Client: The target is a CarD-like/TRCF RNAP-interacting domain-containing protein from Bacteria candidate phyla: MALKVGSKVFYPTHGAGWIKDKKYIEFNGEEKEYFEFDLINSPLAISTPVENMAMLGIRPVLKSAEIKSKVKILKKTPTKDPKNKDFNELLSIFENLNKNANMDSGIKIIQYCNFVKKKRIEDGRLIPVTIEKELDKAILDIVGELAVSAGIKLTTAATQLMEASGIKDITVVD

The starting design is a 66-residue minibinder: QNQSPKFILIKMDAKTEEELKENAKILFREMRRLGYSPKDYRVHYVYNPETGTYKVIIQIPASALQ

Here is the predicted structure of the unmutated complex.
């Protein structure tokens, strides 16, 4: 189904939001049709050529019930071993999962980050900043998608996500 | 191969030059948080005389996001 003004979307990298408007924009002497986006987790406004939507992986948000259903796996399986050979391979795994930008990939990032954090704590080692950033980003993307999908505040969505997934201590600001 | 450049525009509006300065700081912080390097994009500062407002605009080739 074609996306239009008013559509609730997930914009890879930038998170969930809405198509606010459609405008012609002249840039470098060429006029093209753009969608204008508002994002729930960012103060930034993004303009994207209509013709690039599919290539960039911009998609409709999942329905809120579907989001809640998918994240239930985190109650049963909060960690998964990414089975990486070294840290660089783990970074490549995250890069590929982030390119896919779907809910299941986000859940895998959470599971892998939880596994790494658990192992570092057991070993008495510091948790890499990269792991904390990937985990926080993956969680925030799901909270944002739930909030946009259900038409609720970020804080309400965070509470619902914690309840459905068993994730603890999600901090968001309305 | 030659293809028409296509750009993603990321922007913040401002009503004054001081707000524009602050918005540029926020924008660059967000670009770093999202993993963009300054080499990946160009920055434009624009004044719109019809509205009396300013913009800071990040221009990114759409191909750089694939």
């Amino acid at each position: 189904m074609a996306l239009k003004v008013g559509s609730k979307v997930f914009y890879p990298t930038h998170g969930a939001g809405w198509i606010k408007d459609k405008k012609y924009i002249e840039f470098n002497g060429e006029e093209k049709e753009y969608f204008e986006f508002d994002l729930i987790n960012s103060p930034l406004a993004i303009s994207t050529p209509v013709e690039n939507m599919a290539m960039l992986g911009i998609r409709p948000v999942l329905k809120s019930a579907e989001i809640k259903s998918k994240v239930k796996i985190l109650k049963k399986t909060p960690t998964k071993d990414p089975k990486n050979k070294d840290f660089n391979e783990l970074l490549s795994i995250f890069e590929n999962l982030n390119k896919n930008a779907n809910m299941d990939s986000g859940i895998k990032i959470i599971q892998y980050c939880n596994f790494v954090k658990k192992k570092r704590i057991e070993d008495g080692r510091l948790i890499p900043v990269t792991i904390e950033k990937e985990l926080d980003k993956a969680i925030l993307d799901i909270v944002g998608e739930l909030a946009v999908s259900a038409g609720i505040k970020l804080t309400t969505a965070a509470t619902q996500l914690m309840e459905a997934s068993g994730i603890k201590d999600i901090t968001v600001v309305d | 191969q030659n293809q028409s450049p296509k750009f993603i525009l990321i922007k913040m509006d401002a009503k004054t030059e001081e707000e524009l300065k602050e918005n540029a700081k926020i924008l660059f912080r967000e670009m770093r948080r999202l993993g963009y390097s300054p080499k990946d994009y160009r920055v434009h500062y624009v004044y719109n005389p019809e509205t009396g407002t300013y913009k800071v605009i990040i221009q990114i080739p759409a191909s750089a996001l694939q």

Where do they meet?

Consultant: The binder's first strand pairs with the target strand at A45 to S47. Its first helix and the following loop cover target T13, H14, P43 and L44, and its tail reaches M55 and L56. All structures and binding effects here are computed, with no experimental measurements behind them. Each mutant is compared with the incumbent, the best design so far.

Client: What does L34N do?

Consultant: Predicted binding is weaker. Binder L34, in the first helix, rests against target T13. Asparagine is more polar and probably covers that spot poorly, but the mutant has no reliable pose to confirm this.

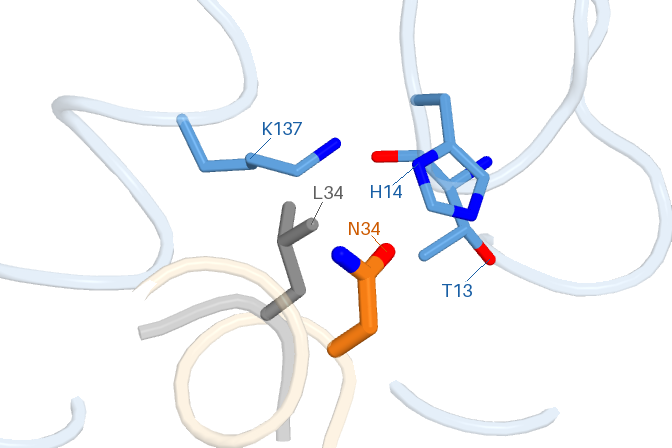
L34N overlaid on the incumbent's pose near target T13, H14 and K137, with the old side chain gray, the new one orange and target residues blue. Each close-up shows one of several predicted models, with close polar atoms joined by dashes; the discussion ignores those that don't recur across predictions.

Client: And F7L+L65Q?

Consultant: Predicted affinity is lower. In the binder's first strand, F7 makes a backbone hydrogen bond to target Y34, while L65 in the tail lies against target L56. Glutamine may weaken that hydrophobic contact, but the pose is uncertain and the two changes cannot be separated here.

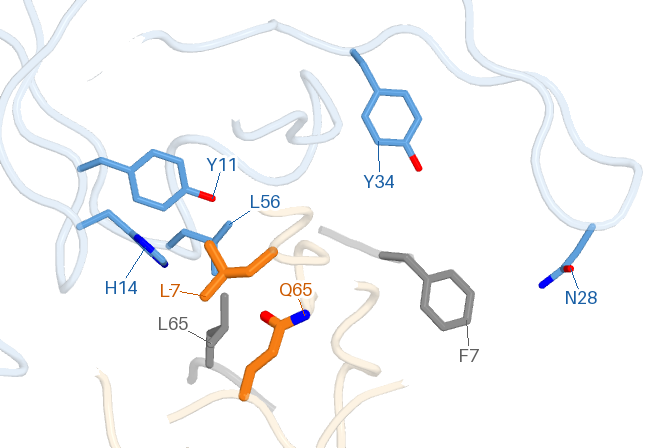
F7L+L65Q overlaid on the incumbent's pose, with target Y11, H14, N28, Y34 and L56.

Client: What about E30V, in the helix?

Consultant: Predicted binding is much weaker. Binder E30 lies against target P43 and L44, presumably using the carbon stretch of its side chain. Valine is shorter and less suited to a helix, which could explain the loss, though no dependable pose emerges.

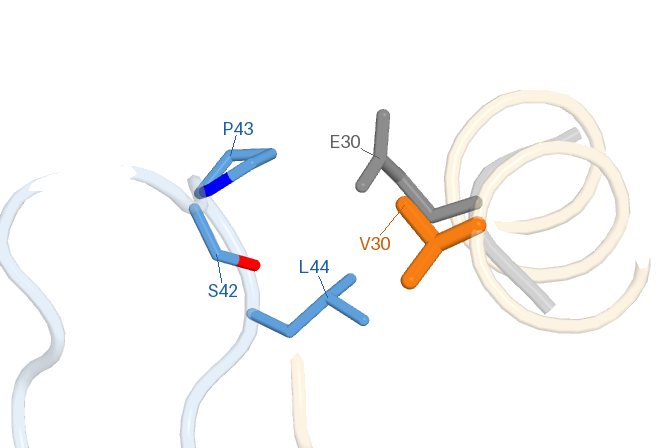
E30V overlaid on the incumbent's pose, with target S42, P43 and L44.

Client: How does F7L fare alone?

Consultant: Predicted affinity is lower, so this change is harmful even without L65Q. Leucine could make the same backbone bond to target Y34, which suggests the ring itself matters. With the pose unsettled, its role remains unclear.

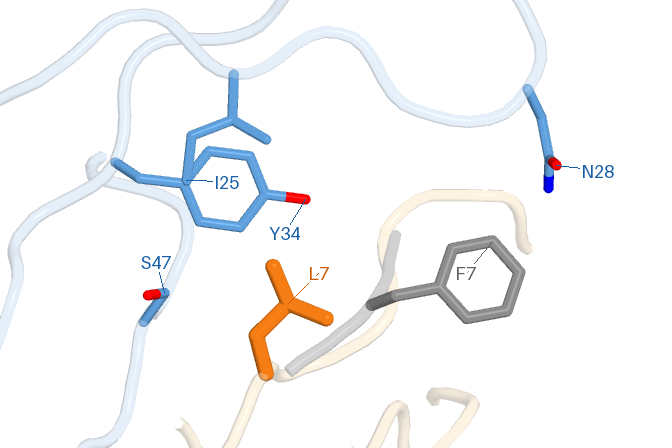
F7L overlaid on the incumbent's pose, with target I25, N28, Y34 and S47.

Client: What happens with K11F, on the same strand?

Consultant: Predicted binding is much stronger, and this mutant becomes the incumbent. Binder K11 forms a salt bridge with target E36 and a hydrogen bond to S47. Phenylalanine gives up both, keeps the backbone pairing with A45, and lies across E36, A45 and I46. Burying that surface under a ring seems worth more than the polar bonds, for which water competes.

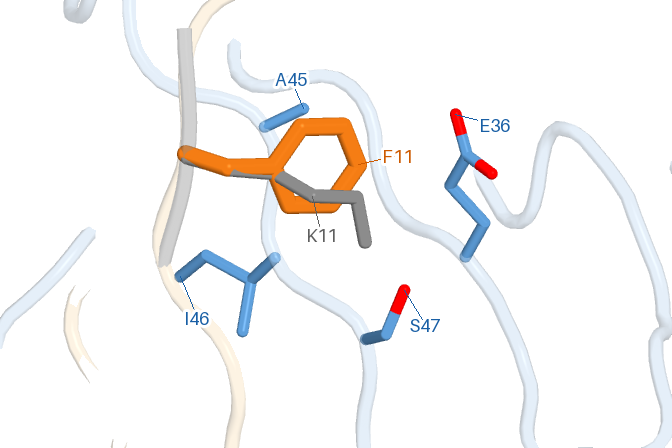
K11F with target E36, A45, I46 and S47.

Client: And next door, I10L?

Consultant: Predicted affinity is far lower. Either side chain touches target L44 and I46, though binder Y36 loses its packing against target H14 in the mutant. The contacts hardly explain so large a drop. Isoleucine branches next to the backbone, which may suit the strand and the local fit better.

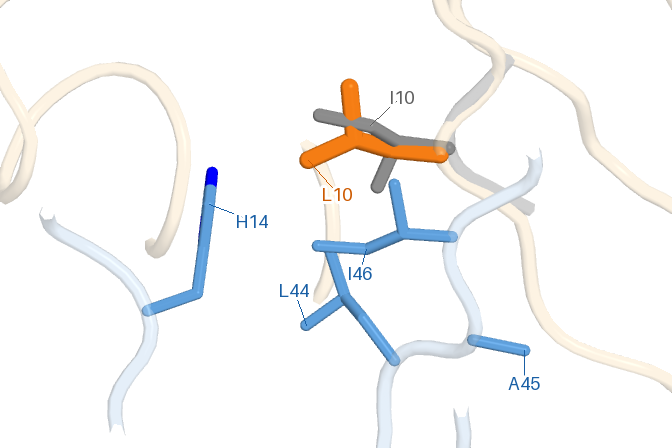
I10L with target H14, L44, A45 and I46.

Client: What does L34K give?

Consultant: Much weaker predicted binding, with no trustworthy pose. Lysine puts a charge where the binder's leucine covers target T13. Together with L34N, this suggests the position needs a nonpolar side chain.

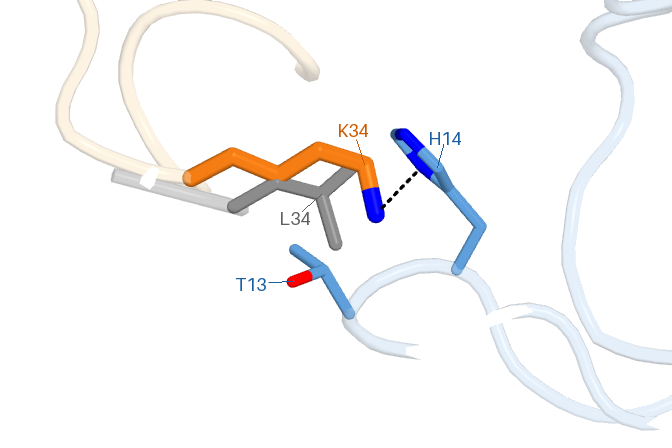
L34K overlaid on the incumbent's pose, with target T13 and H14.

Client: How about L9I?

Consultant: Predicted affinity is lower. Binder L9 nestles against target F27 and S47. Isoleucine keeps F27 and the backbone pairing with S47 and reaches I25 and Y34, but no longer packs against S47. Binder F11 also loses target I46. The new branching may disturb how the paired strands sit together.

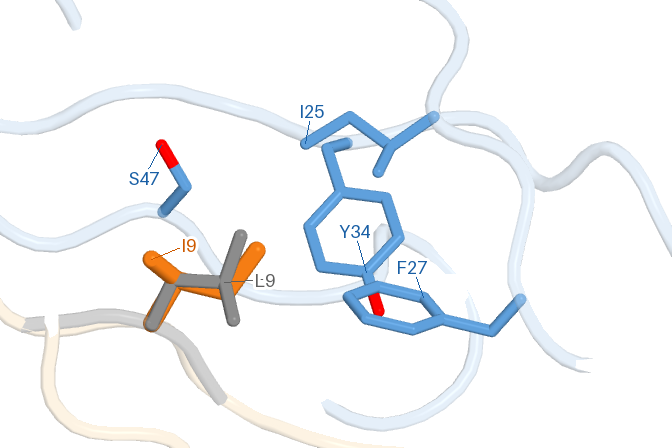
L9I with target I25, F27, Y34 and S47.

Client: And K6H+F11L?

Consultant: Predicted binding is far weaker. In the binder's opening loop, histidine gives up lysine's contact with target E51, hydrogen-bonds to N52 and touches M55. Leucine at 11 keeps the backbone bond to A45 but loses the ring's packing on E36, A45 and I46. A few contacts appear elsewhere, while binder F7 loses target F27 and Y34, and binder L34 loses T13. The missing ring is a plausible cause, but neither change is isolated.

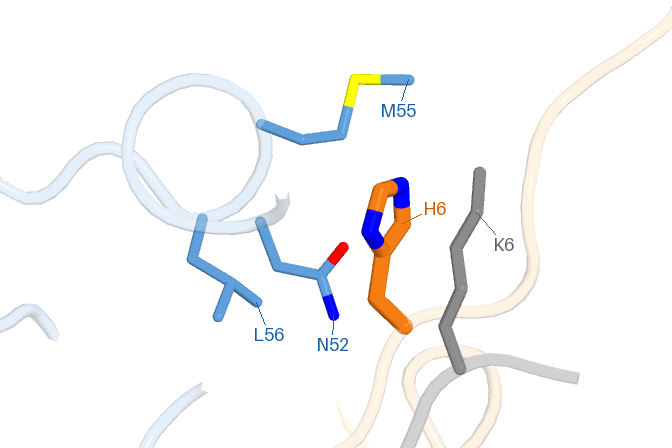
K6H with target N52, M55 and L56, the old binder overlaid on the new pose.

Client: What about L9F?

Consultant: Predicted affinity is higher, making this the incumbent. Phenylalanine preserves the contacts with target F27 and S47, backbone pairing included, and adds I25 and Y34. Unlike isoleucine, it extends its reach without losing S47. A flat ring appears to fill this partly aromatic patch well.

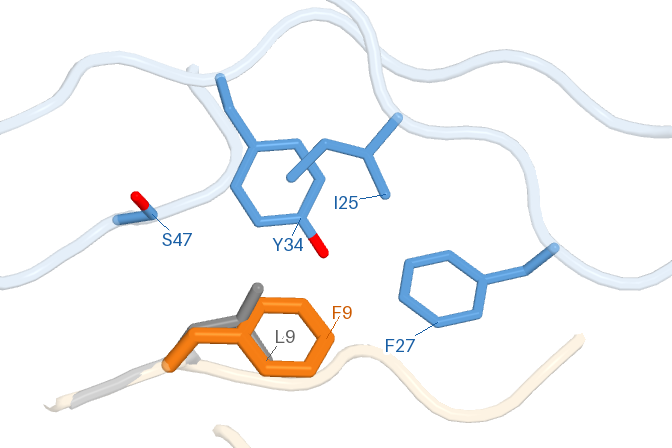
L9F with target I25, F27, Y34 and S47.

Client: How does F9W+Y36L do?

Consultant: Predicted binding is much weaker, and the binder adopts a different pose. Tryptophan touches target F27 and N28 and makes a backbone hydrogen bond to Y34, but the pairing with S47 is gone. In the loop after the helix, binder Y36 covers target T13 and H14 and hydrogen-bonds to H14, whereas leucine makes no lasting contact. An oversized ring, a lost anchor or both could be responsible.

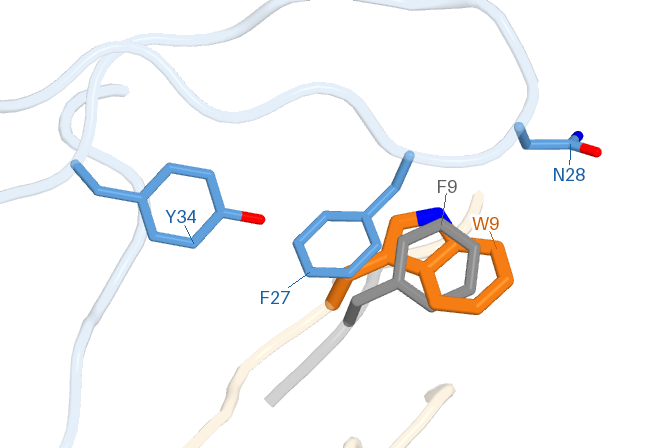
F9W with target F27, N28 and Y34, the old binder overlaid on the new pose.

Client: And I10Y?

Consultant: Predicted affinity is lower. Tyrosine keeps target I46 and gains packing and a hydrogen bond with H14, but leaves L44. Nearby, binder L34 shifts from target T13 to H14, and binder E30 loses P43. Both substitutes at 10 fall short, suggesting that isoleucine's particular shape matters.

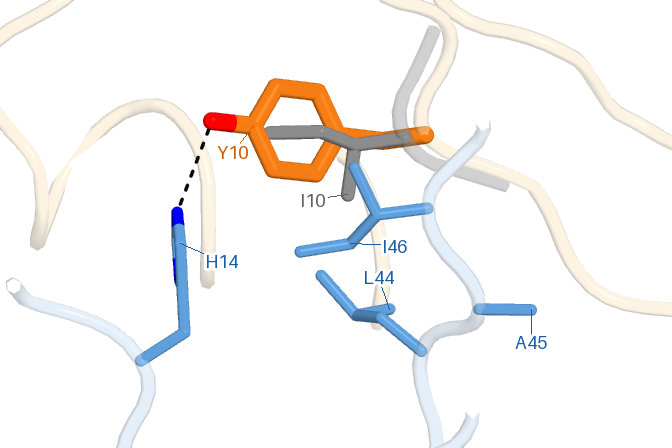
I10Y with target H14, L44, A45 and I46.

Client: What comes of K6D+A62V?

Consultant: Predicted binding is stronger, and the pair joins the incumbent. Aspartate trades lysine's salt bridge with target E51 for one with K32 and hydrogen-bonds to N52, although it sits near E51's like charge. In the binder's tail, A62 only grazes target N52 and L56, while the larger valine settles against N52 and M55. Binder M12 also gains target P43. Either change could supply the benefit.

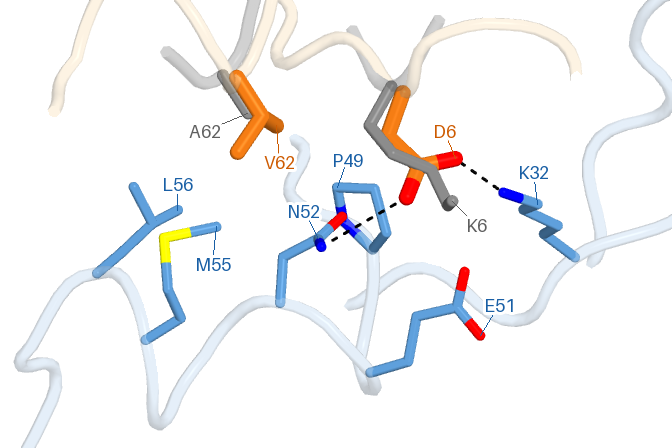
K6D+A62V with target K32, P49, E51, N52, M55 and L56.

Client: Does S4A matter?

Consultant: Predicted affinity is about the same, so the incumbent stays. Serine, in the binder's opening loop, rests on target N28, and alanine merely brushes it. That contact seems to contribute little.

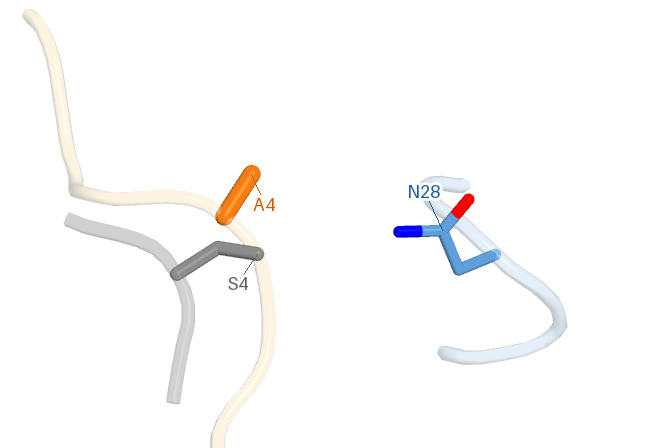
S4A with target N28.

Client: What about F11V?

Consultant: Predicted binding is far weaker. Valine retains the backbone bond to target A45 but loses the packing on E36, A45 and I46, probably because it is too short. Binder F9 also loses its packing on target S47, and binder M12 loses P43.

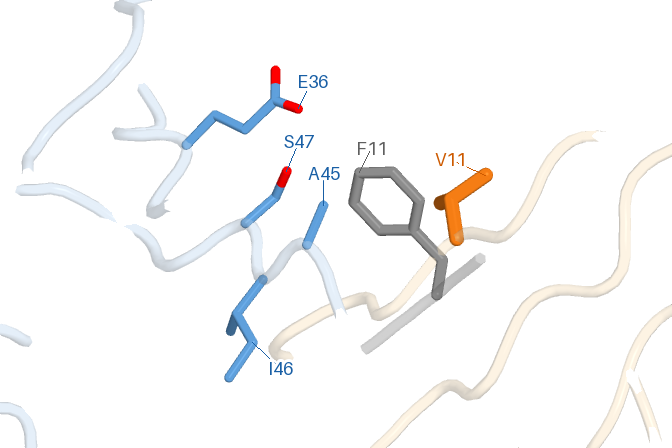
F11V with target E36, A45, I46 and S47.

Client: And F11Y+R33A?

Consultant: Predicted affinity is essentially unchanged, and neither change is kept. Tyrosine still packs and pairs with target A45, and hydrogen-bonds to E36 in place of packing on E36 and I46. Binder R33, in the helix, only skims target N41, and alanine has no stable contact. Both changes look tolerated, though they could offset each other.

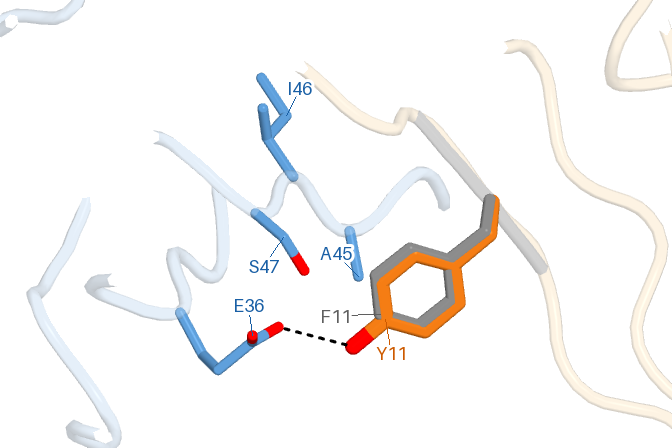
F11Y with target E36, A45, I46 and S47.

Client: How does D6N compare?

Consultant: Predicted binding is similar, so D6 stays. Asparagine loses the salt bridge with target K32 but also the repulsion from E51. It hydrogen-bonds to both and to N52, and touches P49. A negative charge appears optional between these oppositely charged neighbours.

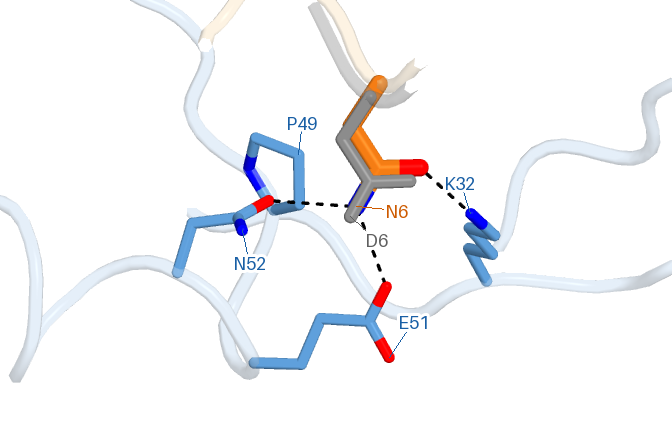
D6N with target K32, P49, E51 and N52.

Client: What does F11I do?

Consultant: Predicted affinity is much lower. Like valine, isoleucine keeps only the backbone bond to target A45. Binder F9 loses its packing on target S47 and binder M12 loses P43 and L44, which new contacts elsewhere evidently do not offset. Hydrophobicity alone seems insufficient at 11 without a ring's breadth.

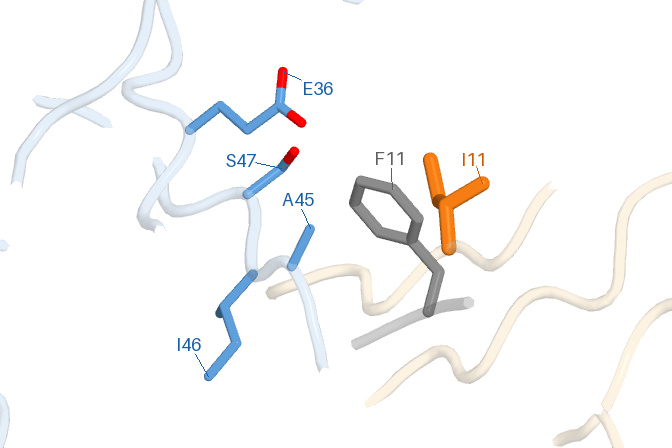
F11I with target E36, A45, I46 and S47.

Client: Which design is best overall?

Consultant: The one carrying K6D+L9F+K11F+A62V, with a confidently modelled interface and much stronger predicted binding than the start: QNQSPDFIFIFMDAKTEEELKENAKILFREMRRLGYSPKDYRVHYVYNPETGTYKVIIQIPVSALQ

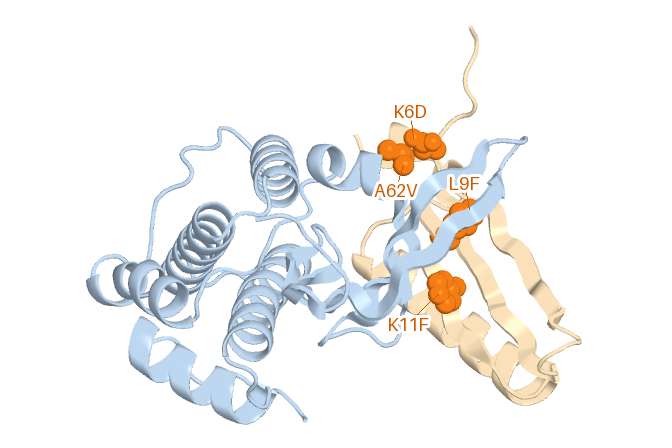
The whole final complex, with the target pale blue, the binder pale orange and side chains that differ from the start as orange spheres.

Client: So what does this target want from a binder?

Consultant: The predictions favor a strand paired with target A45 and S47, carrying an aromatic ring at binder position 11 over E36 and A45, phenylalanine at 9 against F27 and Y34, and isoleucine at 10 against L44 and I46. They also favor keeping binder F7, E30 against target P43 and L44, and L34 against T13, although uncertain mutant poses leave the reasons tentative. Binder Y36 looks worth retaining by target H14, but it is never changed alone.

At the edge, aspartate or asparagine suits binder position 6, alongside valine at 62 against target N52 and M55, while position 4 accepts serine or alanine. The predictions argue against lysine or aliphatic side chains at 11, isoleucine at 9, leucine or tyrosine at 10, leucine at 7, valine at 30, polar or charged residues at 34, and tryptophan at 9 combined with leucine at 36.